The surface this nanobody covers on its target, a DUF2442 domain-containing protein from Dyadobacter, is made of several strands and a helix near the C-terminus. It mixes aromatic side chains with polar and charged ones.

Target sequence: MLFQADDFEVEFEGMKVAIKVMNLAGRTVFQLTFPDGRKPLIISRSKVFDGHKVWMSIPEGRQSEAIPIGAKIVEHFQNTKSQ

Starting nanobody: EVQLQASGGGLVQAGGSLRLSCAASGRTLDDYDVAWFRQAPGKEREFVTAIRNLFDIPSYTDSVKGRFTISRDNAKNTVYLEMNSLKPEDTAVYYCATGRLRSRRDLPNPSEWDYWGQGTQVTVSS

Predicted starting complex, target first:
């Protein structure tokens, strides 16, 4: 088992949701763990036709969580160090 | 494993433009962070720019902002560095490098990058 210091948290609806960056079959996915006891969720950023990217949930049916939490993940990565 | 090939260097007059390419084989760059570094004679290898491909987030060192643009072509598994308004100070060997997406990456630190291509020489004459 490989532990990485890549885990982080995002604020969502007053909760700190834990995010684990994972590789699944060569694809980057994000595991969400909720402090309120709801089931963990895996989300991925998938390319659709015309080049846009959307968030998908695993299991299916939780895109209403995947989309806003995915936006918080993008914000996390937008913090970059520059010279 | 990712194999990188940097190309597109050459000799150009100050104020000119060049476009460097970093082509990858072995794996798609879609989930990789990709960087350009450069090394002038007698100097340490220094960070120029990077792109977080999964999110299309570019970053630039201050000295190249507004002049250099990093981009990608998903169909060709290639990242580009478009260099405009070149100055003699931009003369260096340019290297591309990759690493898988990480929530923390010290972009300017070369040891944070897993795979490196051979360099391509850019020479800007006055």
């Amino acid at each position: 088992m490989l532990f990485q210091a890549d885990d982080f948290e995002v604020e969502f609806e007053g909760m700190k949701v834990a995010i684990k960056v994972m590789n699944l079959a060569g694809r980057t996915v994000f595991q969400l763990t909720f402090p309120d006891g709801r089931k963990p969720l895996i989300i991925s950023r998938s390319k659709v036709f015309d080049g846009h990217k959307v968030w998908m949930s695993i299991p299916e049916g939780r895109q209403s969580e995947a989309i806003p939490i995915g936006a918080k993940i993008v914000e996390h990565f937008q913090n970059t160090k520059s010279q | 494993e990712v194999q990188l090939q940097a190309s597109g260097g050459g000799l150009v007059q100050a104020g000119g433009s060049l476009r460097l390419s970093c082509a990858a084989s072995g794996r798609t760059l879609d989930d990789y962070d990709v960087a350009w570094f450069r090394q002038a004679p007698g100097k340490e290898r220094e960070f120029v720019t990077a792109i977080r491909n999964l999110f299309d987030i570019p970053s630039y060192t201050d000295s190249v902002k507004g002049r250099f643009t990093i981009s990608r072509d998903n169909a060709k598994n290639t990242v580009y560095l478009e260099m405009n308004s070149l100055k003699p100070e931009d003369t260096a060997v340019y290297y591309c490098a990759t690493g898988r997406l990480r929530s923390r990456r010290d972009l300017p630190n070369p040891s944070e990058w897993d795979y490196w291509g051979q360099g391509t020489q850019v020479t800007v004459s006055s």

Residues are numbered sequentially along each chain, with no antibody numbering scheme. All structures and outcomes here are computed, and none has been checked by experiment. Each round makes substitutions in the reference, the best design so far, and is compared with it.

Round 1 combines D56N/I57Y in CDR2 with R102L/L107I in CDR3, and the variant is predicted to bind far more weakly. In the starting design, the binder's Ile57 rests against target Phe77 and Gln78, its Arg102 lies against target Asp6, and its Asp56 grazes target Lys53. Binder Leu107 has no lasting contact. The variant cannot be placed reliably on the target. Removing two charges near oppositely charged partners could hurt, as could a bulky ring against the helix, but these effects cannot be separated. The starting design remains the reference.

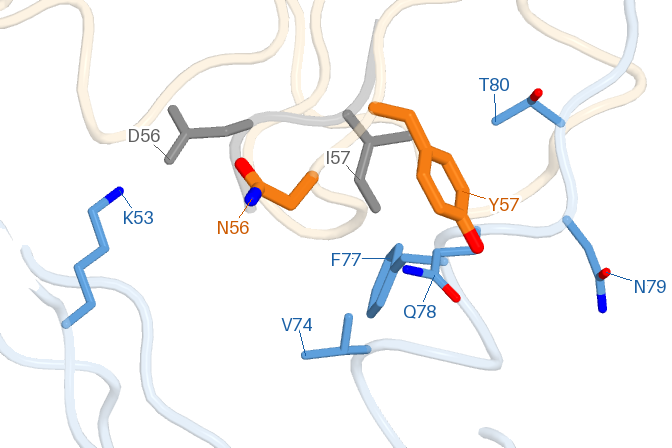
I57Y and D56N, laid onto the earlier design's pose near target Lys53, Phe77 and Gln78, with old side chains gray, new ones orange and target residues blue. Throughout, dashed lines are the polar contacts of just the one model drawn; only those that persist from model to model count as bonds in the text.

Round 2 makes G99R/R105T in CDR3, and predicted affinity is higher. Position 99 makes no consistent contact before or after. Binder Arg105 also had none, whereas Thr105 sits against target His76 and Phe77 and hydrogen-bonds to the backbone of target Lys81. The binder's Ser103 trades a backbone hydrogen bond with target Asp6 for one with His76, and its Arg102 leaves Asp6. A short, polar threonine plausibly fits the end of the helix better than a long arginine, although Arg99 may contribute indirectly. Both substitutions enter the reference.

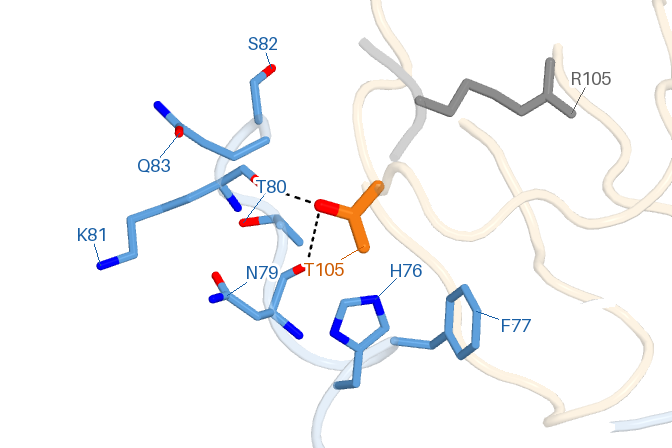
R105T beside target His76, Phe77 and Lys81.

Round 3 tests L29D in CDR1, which lowers predicted affinity. Binder Leu29 had no regular contact with the target, and the aspartate only brushes target Gly26 and Arg27. A new salt bridge between binder Asp30 and target Lys47 does not rescue the variant. The leucine may help hold its own loop in shape, a job that a small charged residue would do poorly. Leu29 stays.

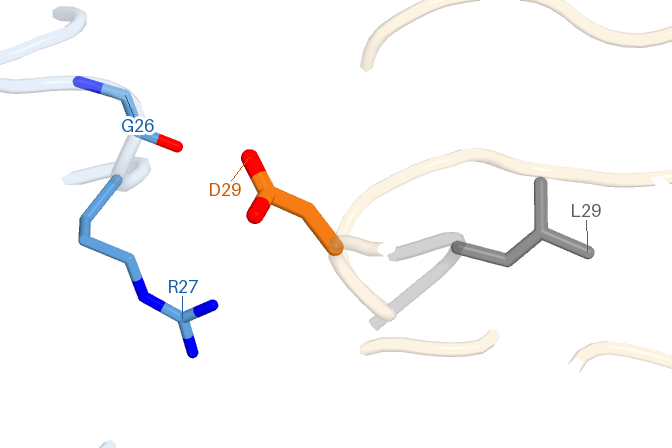
L29D near target Gly26 and Arg27.

With R27S/R52E/F55L/R102H, spread over all three CDRs, the round 4 variant is predicted to bind more weakly. Binder Arg52 lay against target Phe77 and hydrogen-bonded to its backbone, and glutamate does neither. Binder Phe55 filled a largely hydrophobic patch of target Phe30, Arg45, Trp55, Ile73, Val74 and Phe77, of which leucine reaches only the three aromatics. The binder's Ser27 loses a faint contact with target Gly26, and its His102 meets target Leu2. The whole nanobody also docks differently, so no single substitution can be blamed. The reference is unchanged.

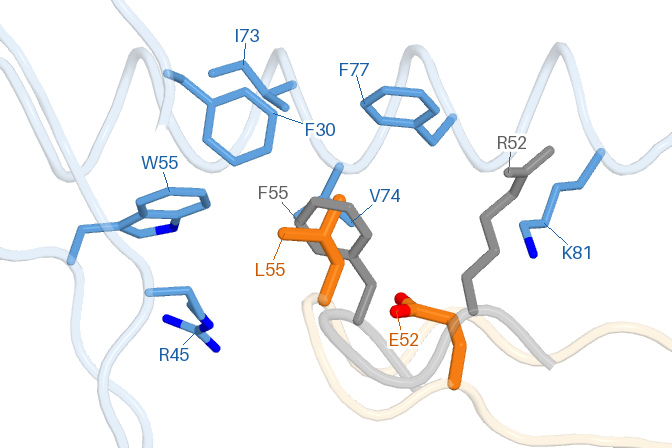
F55L and R52E with target Phe30, Trp55, Val74 and Phe77.

Round 5 pairs S59G in CDR2 with L101F in CDR3, and predicted affinity falls. Binder Leu101 nestled among target Thr28, Phe30 and Phe77, while binder Ser59 only skimmed target Thr80. No dependable model of the new complex emerges. A rigid ring may be too large for the leucine's space, though glycine could also loosen CDR2. Neither substitution is kept.

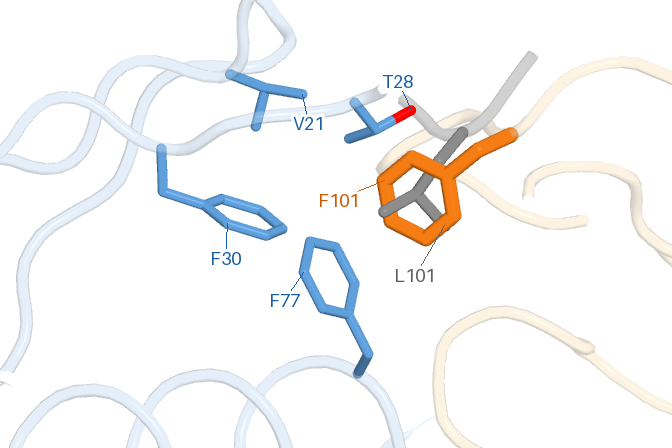
L101F among target Thr28, Phe30 and Phe77.

In round 6, R104K in CDR3 leaves predicted affinity about the same. The arginine had a marginal contact with target Ala5, and the lysine has no persistent one. Next door, binder Ser103 gains backbone and side-chain hydrogen bonds to target Asp6, without a net benefit. A charge-preserving swap at the rim seems to matter little, and the reference keeps Arg104.

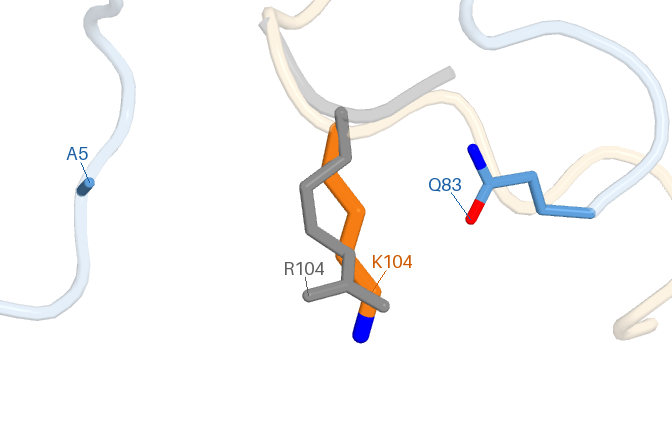
R104K near target Ala5 and Gln83.

Round 7 introduces R52V in CDR2, and predicted affinity is essentially unchanged. Valine cannot make the arginine's hydrogen bond to the backbone of target Phe77, and it leans on target Gln78 instead. As the nanobody shifts, its Asp31 loses target Arg27 and Thr28, while its Phe47 reaches target Thr80 and its Leu54 reaches target Phe3. Gains and losses appear to balance, which suggests that the hydrogen bond is dispensable. Arg52 remains in the reference.

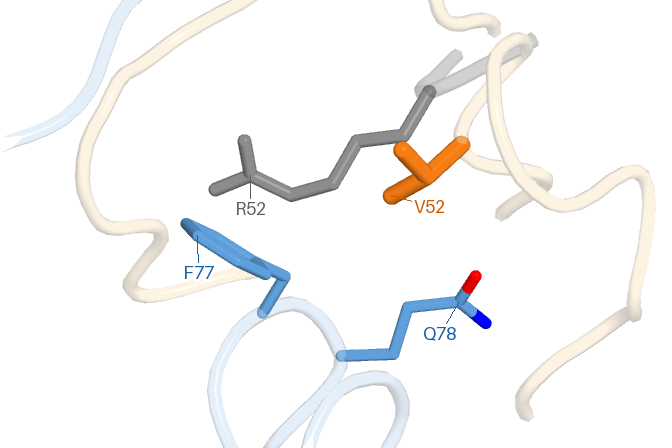
R52V beside target Phe77 and Gln78.

Round 8 puts aromatic rings in CDR2 and CDR3 with R52F/L101Y, and the variant is predicted to bind much more weakly. Both original side chains touched target Phe77, and the new design has no credible docked position. Crowding around that residue is a reasonable inference. The result echoes round 5, but in neither round is the ring at binder position 101 tested alone. The pair is dropped.

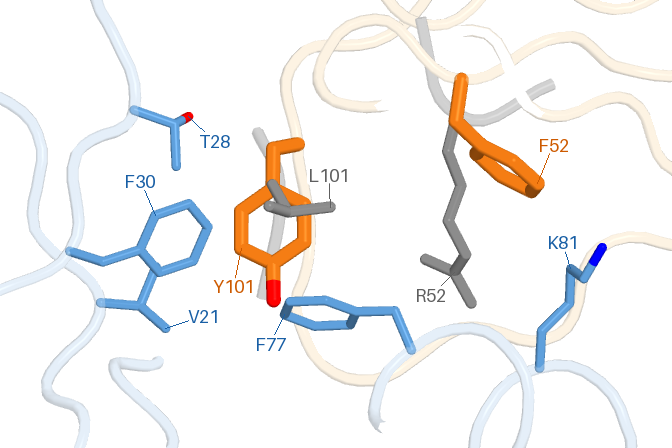
L101Y and R52F with target Thr28, Phe30 and Phe77.

For L101G, the single CDR3 substitution of round 9, predicted affinity is far lower. Glycine removes the side chain that lay among target Thr28, Phe30 and Phe77, and the binding arrangement becomes uncertain. This time the loss belongs to position 101 alone. The site probably needs nonpolar bulk, and glycine's flexibility may add to the cost. The reference retains Leu101.

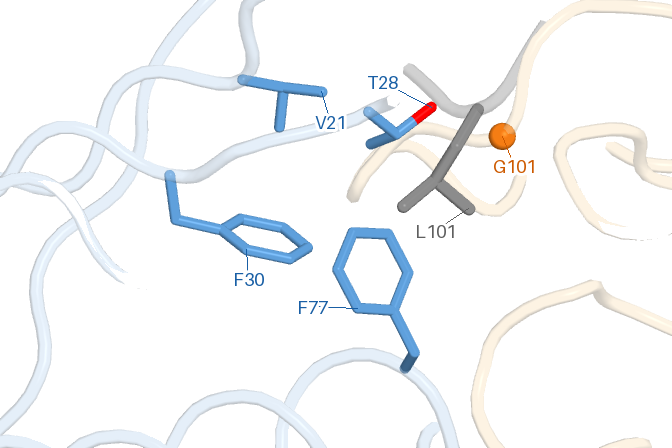
L101G, laid onto the earlier design's pose, near target Thr28, Phe30 and Phe77.

Round 10 tries L54F in CDR2, with no appreciable change in predicted affinity. Like leucine, phenylalanine covers target Thr28, Phe30 and Arg45 and keeps a backbone hydrogen bond to Arg45, although the one to target Lys53 disappears. Binder Asp31 loses its salt bridge with target Arg27 and gains a hydrogen bond to target Thr28. This spot on the strands seems to have room for a ring without rewarding it, and Leu54 stays.

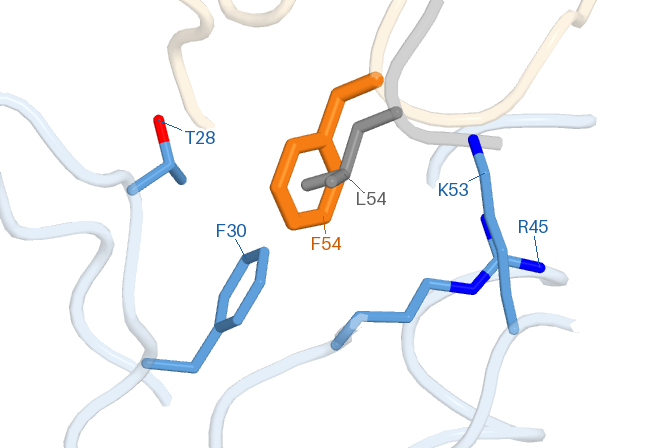
L54F against target Thr28, Phe30 and Arg45.

Round 11 joins F55L in CDR2 to E112Y in CDR3, and the variant is predicted to bind more tightly. Binder Leu55 keeps only target Trp55 and Phe77 from the phenylalanine's broad patch, and position 112 stays clear of the target. Binder Asp56 gains a salt bridge with target Arg45, while backbone hydrogen bonds to target Lys53 and His76 are lost. The contacts do not readily explain the improvement, which could come from the salt bridge or an indirect effect of Tyr112. F55L therefore cannot account for the round 4 result on its own in any simple way. This variant becomes the reference.

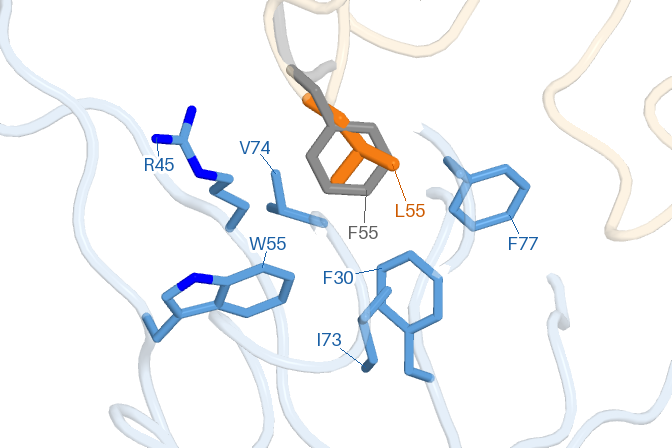
F55L with target Phe30, Arg45, Trp55 and Phe77.

In round 12, L101I/R104K in CDR3 gives lower predicted affinity. In this reference, binder Leu101 touches target Phe30 and Phe77, but isoleucine reaches only Phe77. Binder Lys104 just grazes target Asp6, where the arginine had no stable contact. Since R104K was neutral in an earlier design, isoleucine is the likelier cause, suggesting that shape matters as well as hydrophobicity. Neither is carried forward.

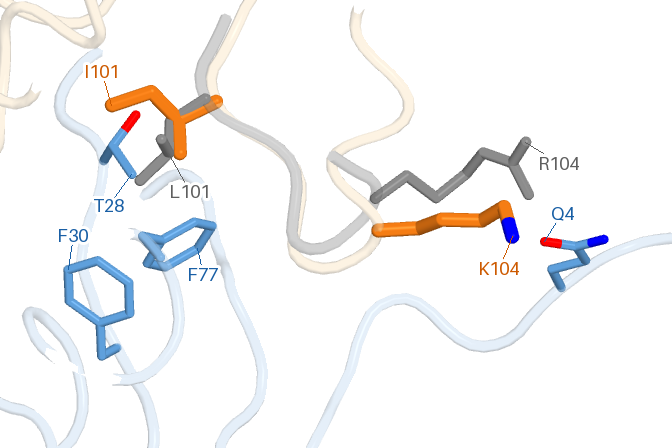
L101I and R104K with target Gln4, Phe30 and Phe77.

Round 13 makes S103L in CDR3, and predicted affinity drops sharply. The serine sat against target Asp6 and Phe8, with its backbone hydrogen-bonded to Asp6. Leucine loses these contacts and lies against target Ala5 and Phe77 instead. The larger side chain probably pushes the loop away from the strand, breaking even a bond made by the main chain. Ser103 is retained.

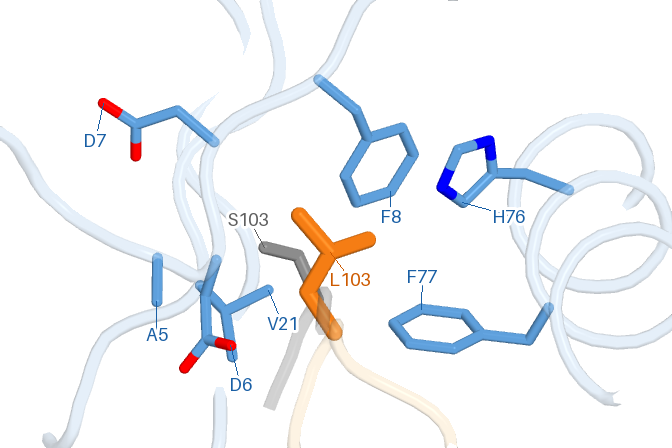
S103L near target Ala5, Asp6, Phe8 and Phe77.

Round 14 combines R52K/L55F/I57L in CDR2 with L101V in CDR3, and the design is predicted to bind more tightly. Binder Lys52 keeps the arginine's contact with target Phe77 and adds hydrogen bonds to its backbone and to target Thr80. The restored binder Phe55 again spans the patch from target Phe30 to the helix. The binder's Leu57 holds target Phe77 and Gln78 but loses Val74, and its Val101 keeps Phe77 while exchanging target Phe30 for Thr28. Binder Asp56 loses its salt bridge to target Arg45. Fuller hydrophobic packing and the lysine's bonds are plausible contributors, but none of the substitutions is isolated. All four pass into the reference.

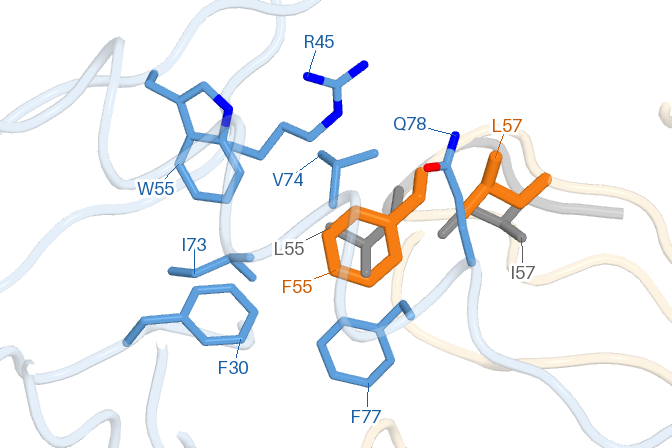
L55F and I57L with target Phe30, Trp55, Phe77 and Gln78.

With L54G/F55Y/D56E in CDR2 and R100G in CDR3, the round 15 variant is predicted to bind far more weakly. In the reference, the binder's Leu54 and Phe55 cover the hydrophobic patch, its Asp56 forms a salt bridge with target Lys53, and its Arg100 brushes target Asn23. The variant finds no convincing placement. Glycine strips away packing, tyrosine brings a hydroxyl into nonpolar surroundings, and glutamate lengthens the reach of the charge, so several causes are possible. The set is discarded.

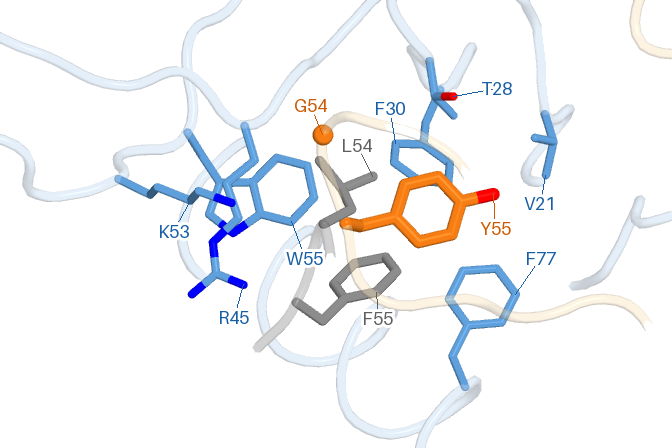
F55Y and L54G with target Thr28, Phe30, Arg45 and Trp55.

Round 16 tests P108S in CDR3, and predicted affinity rises. The proline lay against Lys81, Ser82 and Gln83 in the target's tail, whereas serine makes no sustained contact. Lost contacts do not explain a gain, but removing the rigid proline may let the loop settle more comfortably. Ser108 joins the reference.

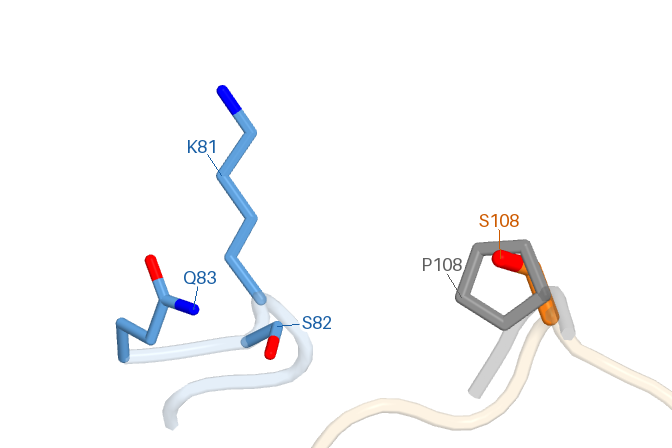
P108S near target Lys81, Ser82 and Gln83.

The round 16 design is the best overall. It carries R52K/I57L/G99R/L101V/R105T/P108S/E112Y, has a confidently modelled interface, and is predicted to bind far more tightly than the starting nanobody.

Final nanobody: EVQLQASGGGLVQAGGSLRLSCAASGRTLDDYDVAWFRQAPGKEREFVTAIKNLFDLPSYTDSVKGRFTISRDNAKNTVYLEMNSLKPEDTAVYYCATRRVRSRTDLSNPSYWDYWGQGTQVTVSS

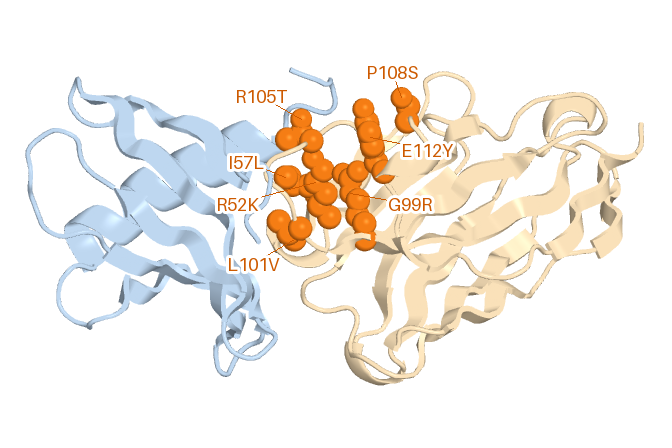
The whole final complex, with the target pale blue, the binder pale orange and side chains that differ from the start as orange spheres.

The predictions favor a binder that surrounds target Phe77 and covers the neighboring patch around target Phe30 and Trp55. Hydrophobic side chains at binder positions 54, 55, 57 and 101 do most of this. Position 54 accepts leucine or phenylalanine. At 55, phenylalanine gives the widest coverage, though leucine also appears in an improved design, and 57 works with isoleucine or leucine. Position 101 is more selective: leucine and valine occur in the favored designs, glycine is strongly disfavored, and isoleucine and aromatic rings appear only in variants predicted to bind more weakly.

Around this core, the models favor small polar residues in CDR3, with Ser103 against target Asp6 and Phe8, and Thr105 against target His76 and Phe77. At the edges of the best design, binder Asp31 and Asp56 pair with target Arg27 and Lys53. Binder Lys52 bonds to the backbone of target Phe77, although valine was tolerated there in an earlier design. The predictions argue against leucine at binder position 103 and aspartate at 29, and they prefer serine to proline at 108, even at the price of contacts with the target's tail.